Biochemist: The target is a transcriptional coactivator p15 (PC4) C-terminal domain-containing protein from unclassified Candidatus Altiarchaeales: MEYETIKSEYVEYGQNKFLEVSKKKVMPDDTVFYNISKGYYTPEGDRRYQRSIGFPEEKKIVEDLIEKLQAILQD

The starting antibody Fv, numbered sequentially along each chain, is: VH: QVQLQQSGTELKKPGASVKISCKATGYTFADYPIEWIKQRPGHGLEWIGEIIAFDSDTNYNENFKGKATFTANTSSNTVYMQLSSLTSEDSAVYYCARDGEHNWFAYWGQGTLVTVSA VL: DIVMTQSQKFMSTSVGDRVSVTCKASQNYIIEVAWYQEKPGQSPKTLIYSVSNRYSGVPDRFTGSASGTDFTLTITNVQSEDLAEYFCQQYFSDPLTFGGGTKLEIK

Predicted structure:
């Protein structure tokens, strides 16, 4: 079982930290899911991953997550 | 060659604290987190948390917040775990481990036995 | 928390046999699973990472696989030195969690 990253975007914060938001595919059965990872950059600029949270490829989950993130920004 | 050398066996009384060391050699200390794992007979393995060596950022399992505290000394390539307010439930073998490319544990220390008894 | 369940705590086998140690995750999309071997008197040793990748120096008689939420460590041509406890572990999401372990006894 292998994983292919279809698309990824990065939020960088602090001196050397990132959040990766990605869409991934499980090979060979082609199941697609969303993933959020946290990690850091080494002094040489390489990415090291620490933890991930995966969830199903369902548009409503993403829409709700965006809405809830916007709600906590208001407070 | 990557090696993690832990400090020796500790015998403590309830209410005391203990500080376990994990000295890393054979790789660039700043590049990898060090993980801490607790093993009690009959209770398997529990992840305590991790420390990123170069900036001392820490991430604790909720069950160990307030119990365990991690620190690092980059000049000696050593991380430490302090366990506070010891009880008999803290009697265990404690491992440090270095991550592989991701957060699986590629290299394990030899373990440190902590025994808490009145 | 993601619960990793190893339903068989003890297994008995013979040299030359094939044995499968199973581990079930409590949720879908657990894509990062490792297997560790703990021999009596020794610290744990990494066998498998990323479900199916053998760590350096691990004999090819050790194989990892998955189907949905079911993860399997298969040992073919079991040897006497395979007497150990085997743990699965997910490193996909905080907190990292381990299966309860499976002790393999060699007759």
């Amino acid at each position: 079982m292998e994983y292919e990253t279809i698309k990824s975007e990065y939020v960088e914060y602090g001196q050397n930290k990132f959040l990766e938001v990605s869409k991934k595919k499980v090979m060979p059965d082609d199941t697609v899911f969303y993933n959020i990872s946290k990690g850091y950059y080494t002094p040489e600029g390489d990415r090291r991953y620490q933890r991930s949270i995966g969830f199903p490829e369902e548009k409503k989950i993403v829409e709700d997550l965006i809405e809830k993130l916007q709600a906590i920004l208001q407070d | 060659q990557v090696q993690l050398q832990q400090s020796g066996t500790e015998l403590k009384k309830p209410g005391a604290s203990v500080k376990i060391s994990c000295k890393a050699t054979g790789y660039t200390f700043a590049d990898y987190p060090i993980e801490w794992i607790k093993q009690r007979p009959g209770h398997g393995l529990e992840w305590i948390g991790e420390i990123i060596a170069f900036d001392s950022d820490t991430n604790y399992n909720e069950n160990f917040k307030g119990k365990a505290t991690f620190t690092a000394n980059t000049s000696s390539n050593t991380v430490y775990m302090q366990l506070s307010s010891l009880t008999s439930e803290d009697s265990a073998v404690y491992y440090c481990a270095r991550d592989g490319e991701h957060n699986w544990f590629a290299y394990w220390g030899q373990g440190t036995l902590v025994t808490v008894s009145a | 928390d993601i619960v990793m369940t190893q339903s068989q705590k003890f297994m008995s086998t013979s040299v030359g046999d094939r044995v499968s140690v199973t581990c079930k995750a409590s949720q879908n999309y657990i894509i990062e699973v490792a297997w560790y071997q703990e021999k009596p008197g020794q610290s744990p040793k990494t066998l498998i990472y990323s479900v199916s990748n053998r760590y350096s120096g691990v004999p090819d008689r050790f194989t990892g696989s998955a189907s949905g939420t079911d993860f399997t460590l298969t040992i073919t041509n079991v040897q006497s030195e395979d007497l150990a406890e085997y743990f699965c572990q997910q490193y996909f999401s905080d907190p990292l969690t381990f299966g309860g372990g499976t002790k393999l006894e060699i007759k």

Structural biologist: Every structure and outcome here is computed, and none is measured.

Biochemist: The first round is light L96→Y, in CDR-L3. What does the leucine touch?

Structural biologist: That is unknown, since the starting design has no reliable placement on the target. Tyrosine leaves the score about level and the placement unresolved, so the start remains the running best.

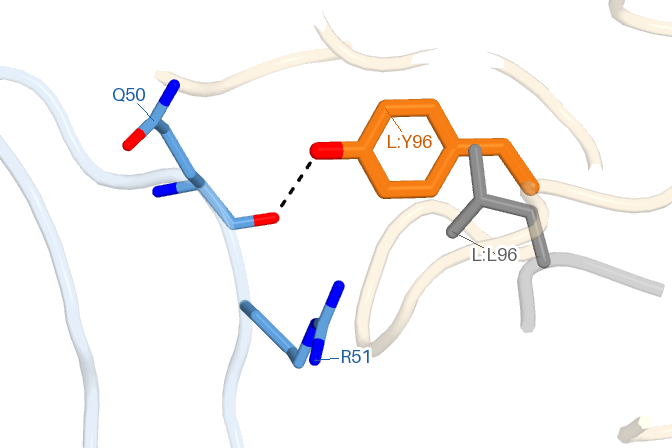
Light L96→Y near target Q50 and R51, with the old side chain gray, the new one orange and the target's residues blue. In every panel, a dashed line is a polar contact in that particular model; the text follows the consensus of the predictions, so the two can differ.

Biochemist: What about light L96→V, from the same unplaced start?

Structural biologist: Valine is far superior by the score and becomes the running best. The antibody now docks convincingly, with light V96 against target R51. A shorter side chain probably leaves room for that arginine.

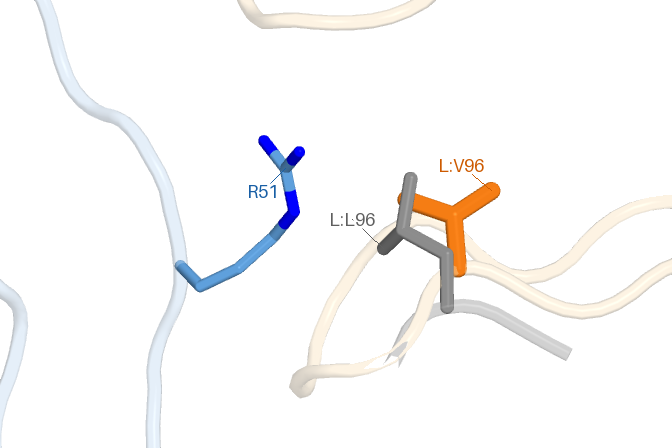
Light L96→V with target R51.

Biochemist: Then light V96→F puts a ring where valine meets target R51.

Structural biologist: By the score it is far inferior, and the docking becomes uncertain again. Leucine, tyrosine and phenylalanine are all larger than valine, which suggests a cramped site.

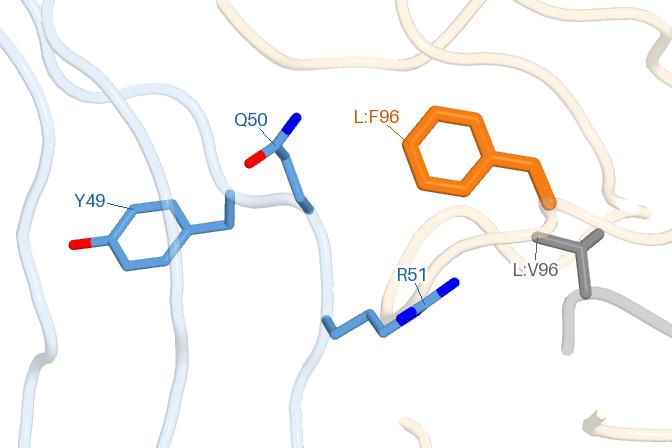
Light V96→F near target Y49, Q50 and R51.

Biochemist: Next is light Y29→F in CDR-L1, where tyrosine lies against target F33, F55 and P56.

Structural biologist: The result is far inferior by the score, with no dependable binding mode. Only the hydroxyl is removed, so it seems to matter, though the tyrosine's nonpolar contacts don't explain why.

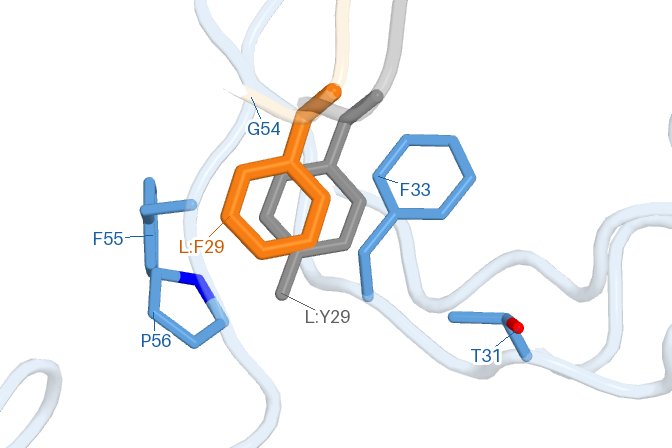
Light Y29→F near target F33, F55 and P56.

Biochemist: How about light S93→F? That serine hydrogen-bonds to the backbone of target S52.

Structural biologist: The score hardly moves, so serine stays. The ring covers target S52, I53 and G54, and heavy N59 and H102 gain hydrogen bonds. But serine's bond goes, along with light D94's salt bridge to target K38 and light V96's contact with target R51. Gains and losses may cancel.

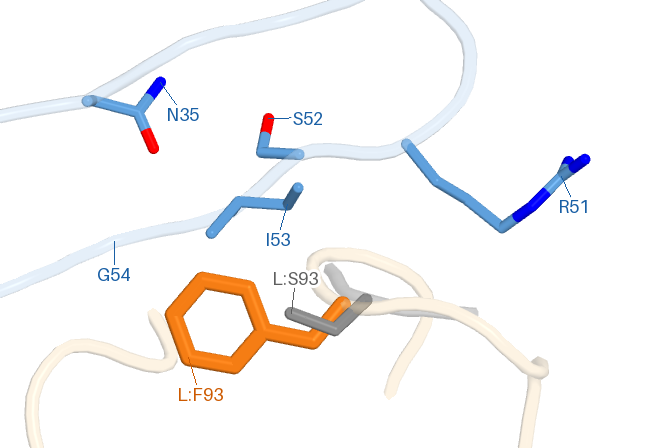
Light S93→F with target S52, I53 and G54.

Biochemist: Next door is light F92→Y. Phenylalanine touches target N35, S52 and G54, and its backbone pairs with that of S52.

Structural biologist: This is superior by the score and becomes the running best. Tyrosine keeps the backbone pairing, lies along target S52, I53 and G54, and adds hydrogen bonds to N35 and the G54 backbone. It likely suits this strand by offering a flat ring with a polar tip.

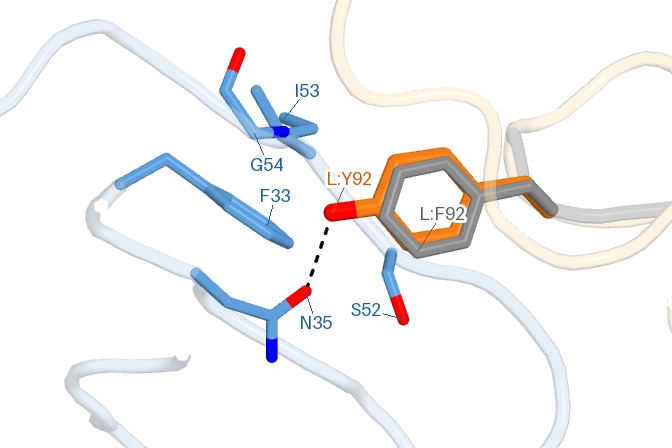
Light F92→Y with target N35, S52, I53 and G54.

Biochemist: In CDR-H2, heavy I52 rests against target Y40. What does heavy I52→L do?

Structural biologist: The two are about equal by the score, and isoleucine stays. Leucine still meets target Y40 and also reaches Q50, so either aliphatic shape appears adequate.

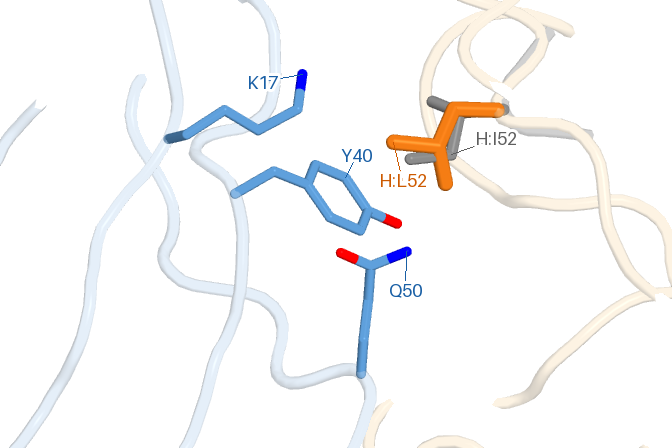
Heavy I52→L with target Y40 and Q50.

Biochemist: Now heavy D57→E and N103→G come with light I31→E and E32→N. What do the old residues touch?

Structural biologist: Heavy D57 forms a salt bridge with target K17, and heavy N103 sits against target Q50, hydrogen-bonding to the Y49 and Q50 backbone. Light I31 touches target Y3 and F33, and light E32 hydrogen-bonds to Y3.

The combination proves far inferior by the score. Heavy E57 keeps its bridge, and light E31 pairs with target K24 but leaves F33. Heavy G103 only grazes the target, and light N32 makes no lasting contact. The lost hydrogen bonds and nonpolar cover may be responsible, but no replacement can be singled out.

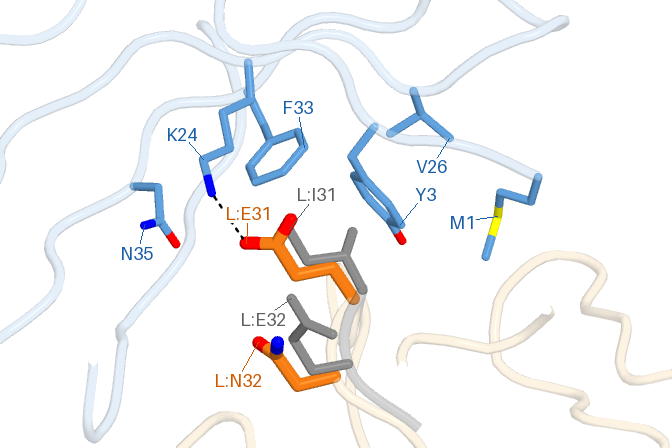
Light I31→E and E32→N near target Y3, K24 and F33.

Biochemist: What of heavy F54→L, whose ring contacts target N16, Y40 and P43?

Structural biologist: It is roughly a tie by the score, so phenylalanine stays. Leucine retains only target P43, and heavy D55 loses its hydrogen bond to target N16. The full ring seems dispensable here.

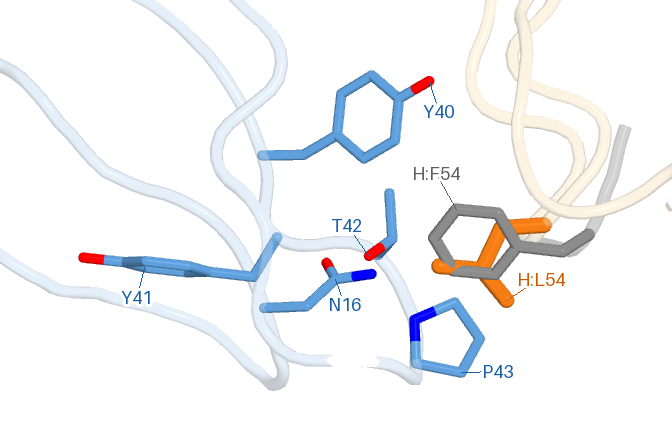
Heavy F54→L near target N16, Y40 and P43.

Biochemist: Light Y92→R replaces the tyrosine bonded to target N35, S52 and G54.

Structural biologist: Arginine comes out far inferior by the score. It hydrogen-bonds to target Y3 and N35 and keeps the S52 pairing, but abandons I53 and G54, while light I31 leaves target F33. Even with a new bridge from heavy E35 to target R51, a flexible charged chain apparently cannot substitute for the ring.

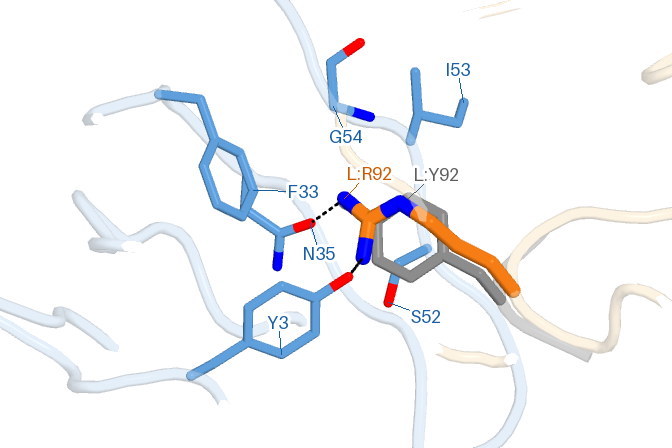
Light Y92→R near target Y3, N35, S52 and G54.

Biochemist: Heavy T28, in CDR-H1, has no persistent contact with the target. What happens with heavy T28→K?

Structural biologist: The score is essentially unchanged, and threonine stays. Lysine forms a salt bridge with target E44, while heavy D31 loses a backbone hydrogen bond to target R48. A charge pair at the rim probably adds little, since water competes for it.

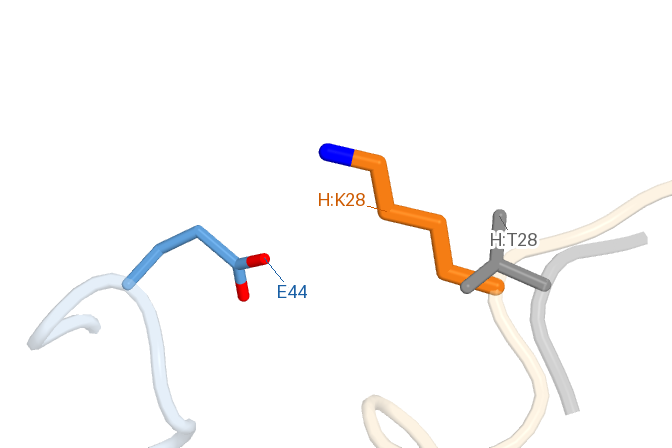
Heavy T28→K with target E44.

Biochemist: And light Y92→H, a different ring for the site along target N35 and S52 to G54?

Structural biologist: Histidine is inferior by the score, though less drastically than arginine. It holds target N35 and S52 but not I53 or G54, and heavy N103 lets go of target Y49 and Q50. The smaller ring probably covers too little of the strand.

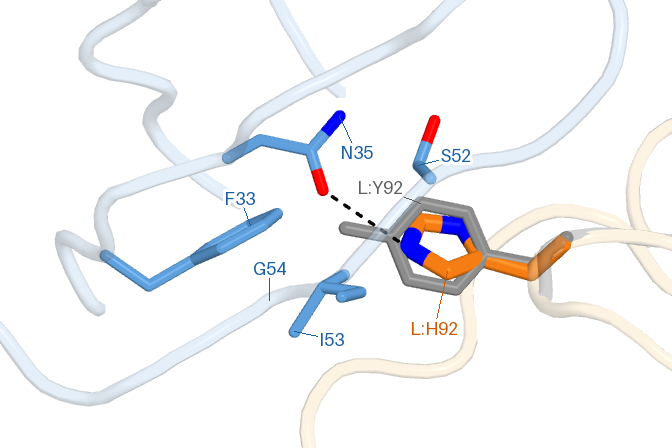
Light Y92→H near target N35, S52, I53 and G54.

Biochemist: Light Y92→I puts an aliphatic side chain at those same contacts.

Structural biologist: That design is far inferior by the score and cannot be placed with confidence. Phenylalanine supports docking here, so nonpolar character alone seems insufficient, and a flat shape probably matters.

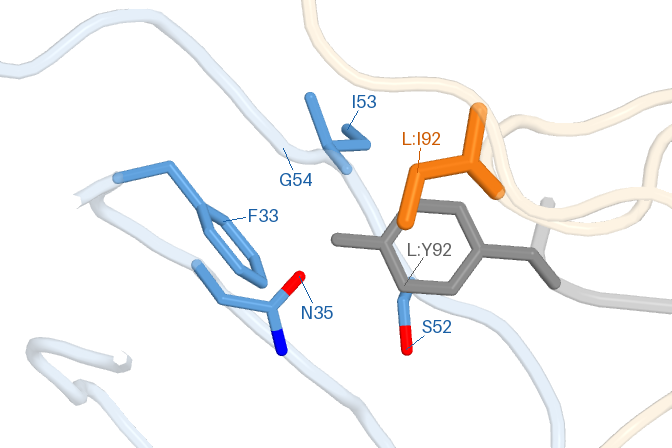
Light Y92→I near target N35, S52 and G54.

Biochemist: Another round combines heavy E50→Q with light Y29→V, Y92→A and S93→Q. What contacts are involved?

Structural biologist: Heavy E50 hydrogen-bonds to target Q50 and forms a salt bridge with R51. Light Y29 covers target F33, F55 and P56, light Y92 holds N35 and S52 to G54, and light S93 bonds to the S52 backbone.

Together the replacements are far inferior by the score. Heavy Q50 keeps the hydrogen bond but not the bridge, light V29 loses steady contact, and light A92 and Q93 merely brush the strand. Removing both rings and a charge is plausibly costly, though their shares can't be separated.

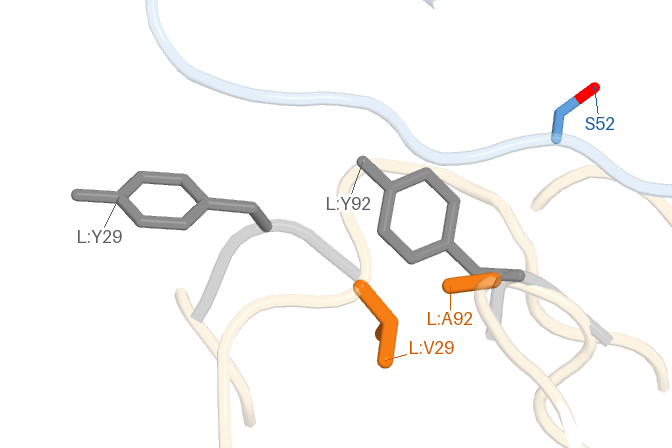
Light Y92→A and Y29→V with target S52, the old binder laid onto the new pose.

Biochemist: Then come heavy N59→G and light Y91→H, Y92→F and V96→P. Heavy N59 skims target K38 and R51, and light Y91 skims target Q50 and R51. Light Y92 holds the S52 strand, and light V96 meets target R51.

Structural biologist: By the score this set is far inferior, and no trustworthy complex emerges. Light F92 allows docking in an earlier design, so the other replacements probably contribute, but which ones is unclear.

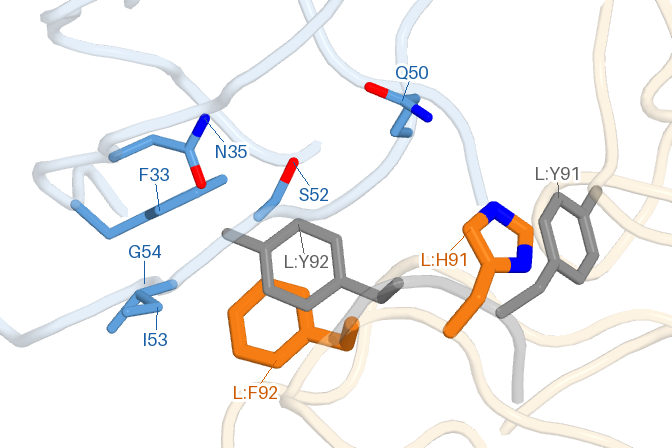
Light Y92→F and Y91→H near target N35, Q50 and S52.

Biochemist: What about heavy D31→Y, E50→D and I52→L with light I31→V?

Structural biologist: Heavy D31 makes a backbone hydrogen bond to target R48 but sits near the like charge of E44. Heavy E50 engages target Q50 and R51, heavy I52 touches target Y40, and light I31 meets target Y3 and F33.

The outcome is far inferior by the score, with the placement unresolved. Heavy I52→L is neutral alone, so suspicion falls on the rest: perhaps tyrosine is too bulky, or aspartate or valine too short.

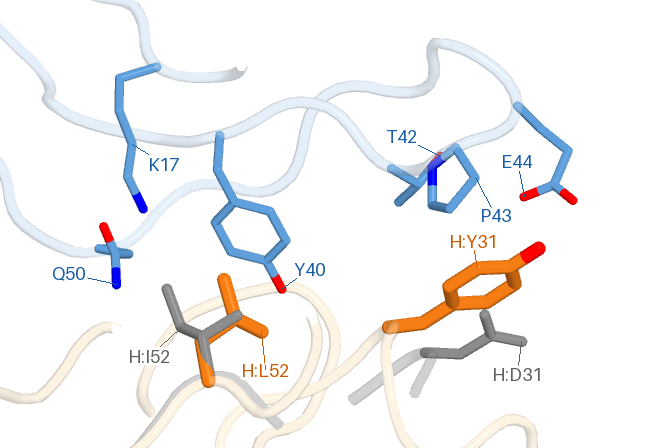
Heavy D31→Y and I52→L near target Y40, E44 and Q50.

Biochemist: Next are heavy D31→S, P33→L and D57→E with light E32→L. Heavy D31 bonds to target R48 and lies near E44, heavy P33 touches target Y40, heavy D57 pairs with target K17, and light E32 hydrogen-bonds to target Y3.

Structural biologist: This group is superior by the score, and all of it enters the running best. Heavy S31 hydrogen-bonds to target E44, touches T42 and makes backbone bonds with Y40 and R48. Heavy L33 and E57 keep their partners, and light L32 lies against target Y3. In CDR-H3, heavy D99 gains a salt bridge and heavy G100 a backbone bond with target R48. Relieving the repulsion near E44 is a plausible reason, but no replacement is isolated.

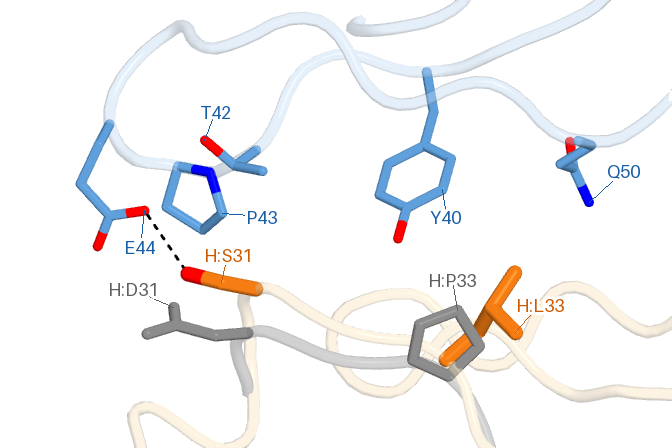
Heavy D31→S and P33→L with target Y40, T42 and E44.

Biochemist: On this background, how does light Y92→R fare? Tyrosine still holds target N35 and S52 to G54.

Structural biologist: Again it is far inferior by the score. Arginine touches target Y3 and S52 and bonds to N35, but loses I53, G54 and the S52 backbone pairing. Light Y29 and I31 also shed contacts. New ones from heavy E57 and E101 apparently don't make up for the ring.

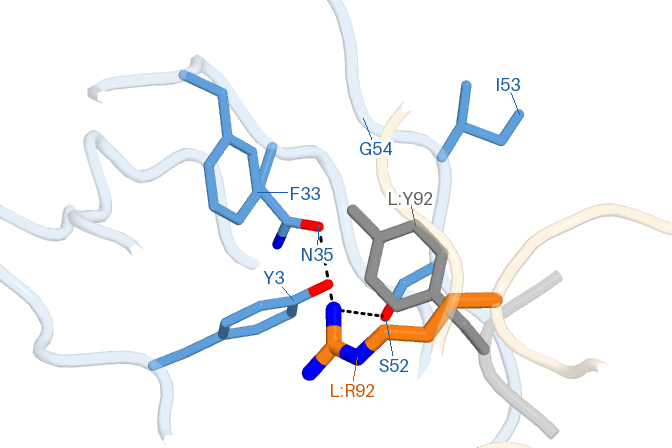
Light Y92→R near target Y3, N35, S52 and G54.

Biochemist: Which design is best overall?

Structural biologist: The one carrying light L96→V, F92→Y and E32→L with heavy D31→S, P33→L and D57→E. It is far superior to the start by the score, with a confidently predicted interface: VH: QVQLQQSGTELKKPGASVKISCKATGYTFASYLIEWIKQRPGHGLEWIGEIIAFDSETNYNENFKGKATFTANTSSNTVYMQLSSLTSEDSAVYYCARDGEHNWFAYWGQGTLVTVSA VL: DIVMTQSQKFMSTSVGDRVSVTCKASQNYIILVAWYQEKPGQSPKTLIYSVSNRYSGVPDRFTGSASGTDFTLTITNVQSEDLAEYFCQQYYSDPVTFGGGTKLEIK

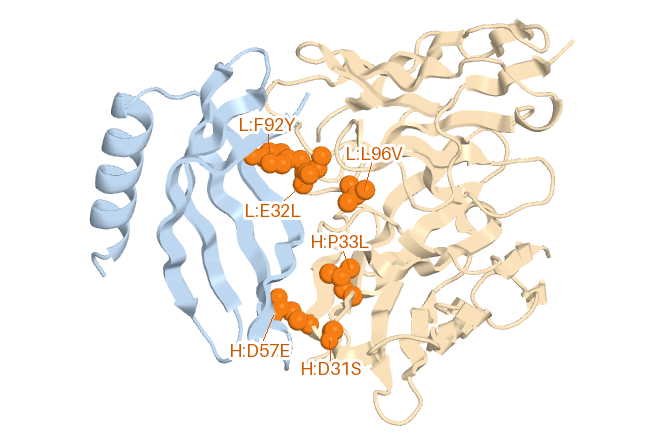
The whole final complex, target pale blue and binder pale orange, with side chains that differ from the start as orange spheres.

Biochemist: So what does this target want from a binder?

Structural biologist: The predictions most clearly favor a compact valine at light 96 beside target R51, tyrosine at light 92 along target N35 and S52 to G54, and tyrosine at light 29 over target F33, F55 and P56.

With less direct evidence, they favor acidic residues facing the target's basic ones: heavy E35 and E50 and light D94 at R51, heavy D55 and E57 at K17, and heavy D99 at R48. Nonpolar residues at heavy 33, 52 and 54 cover target Y40, those at light 31 and 32 cover target Y3, and a small neutral polar residue at heavy 31 suits target E44.

They disfavor larger side chains at light 96, losing the hydroxyl at light 29, and arginine, histidine or isoleucine at light 92. An added contact, such as the salt bridge from heavy 28, need not improve predicted binding.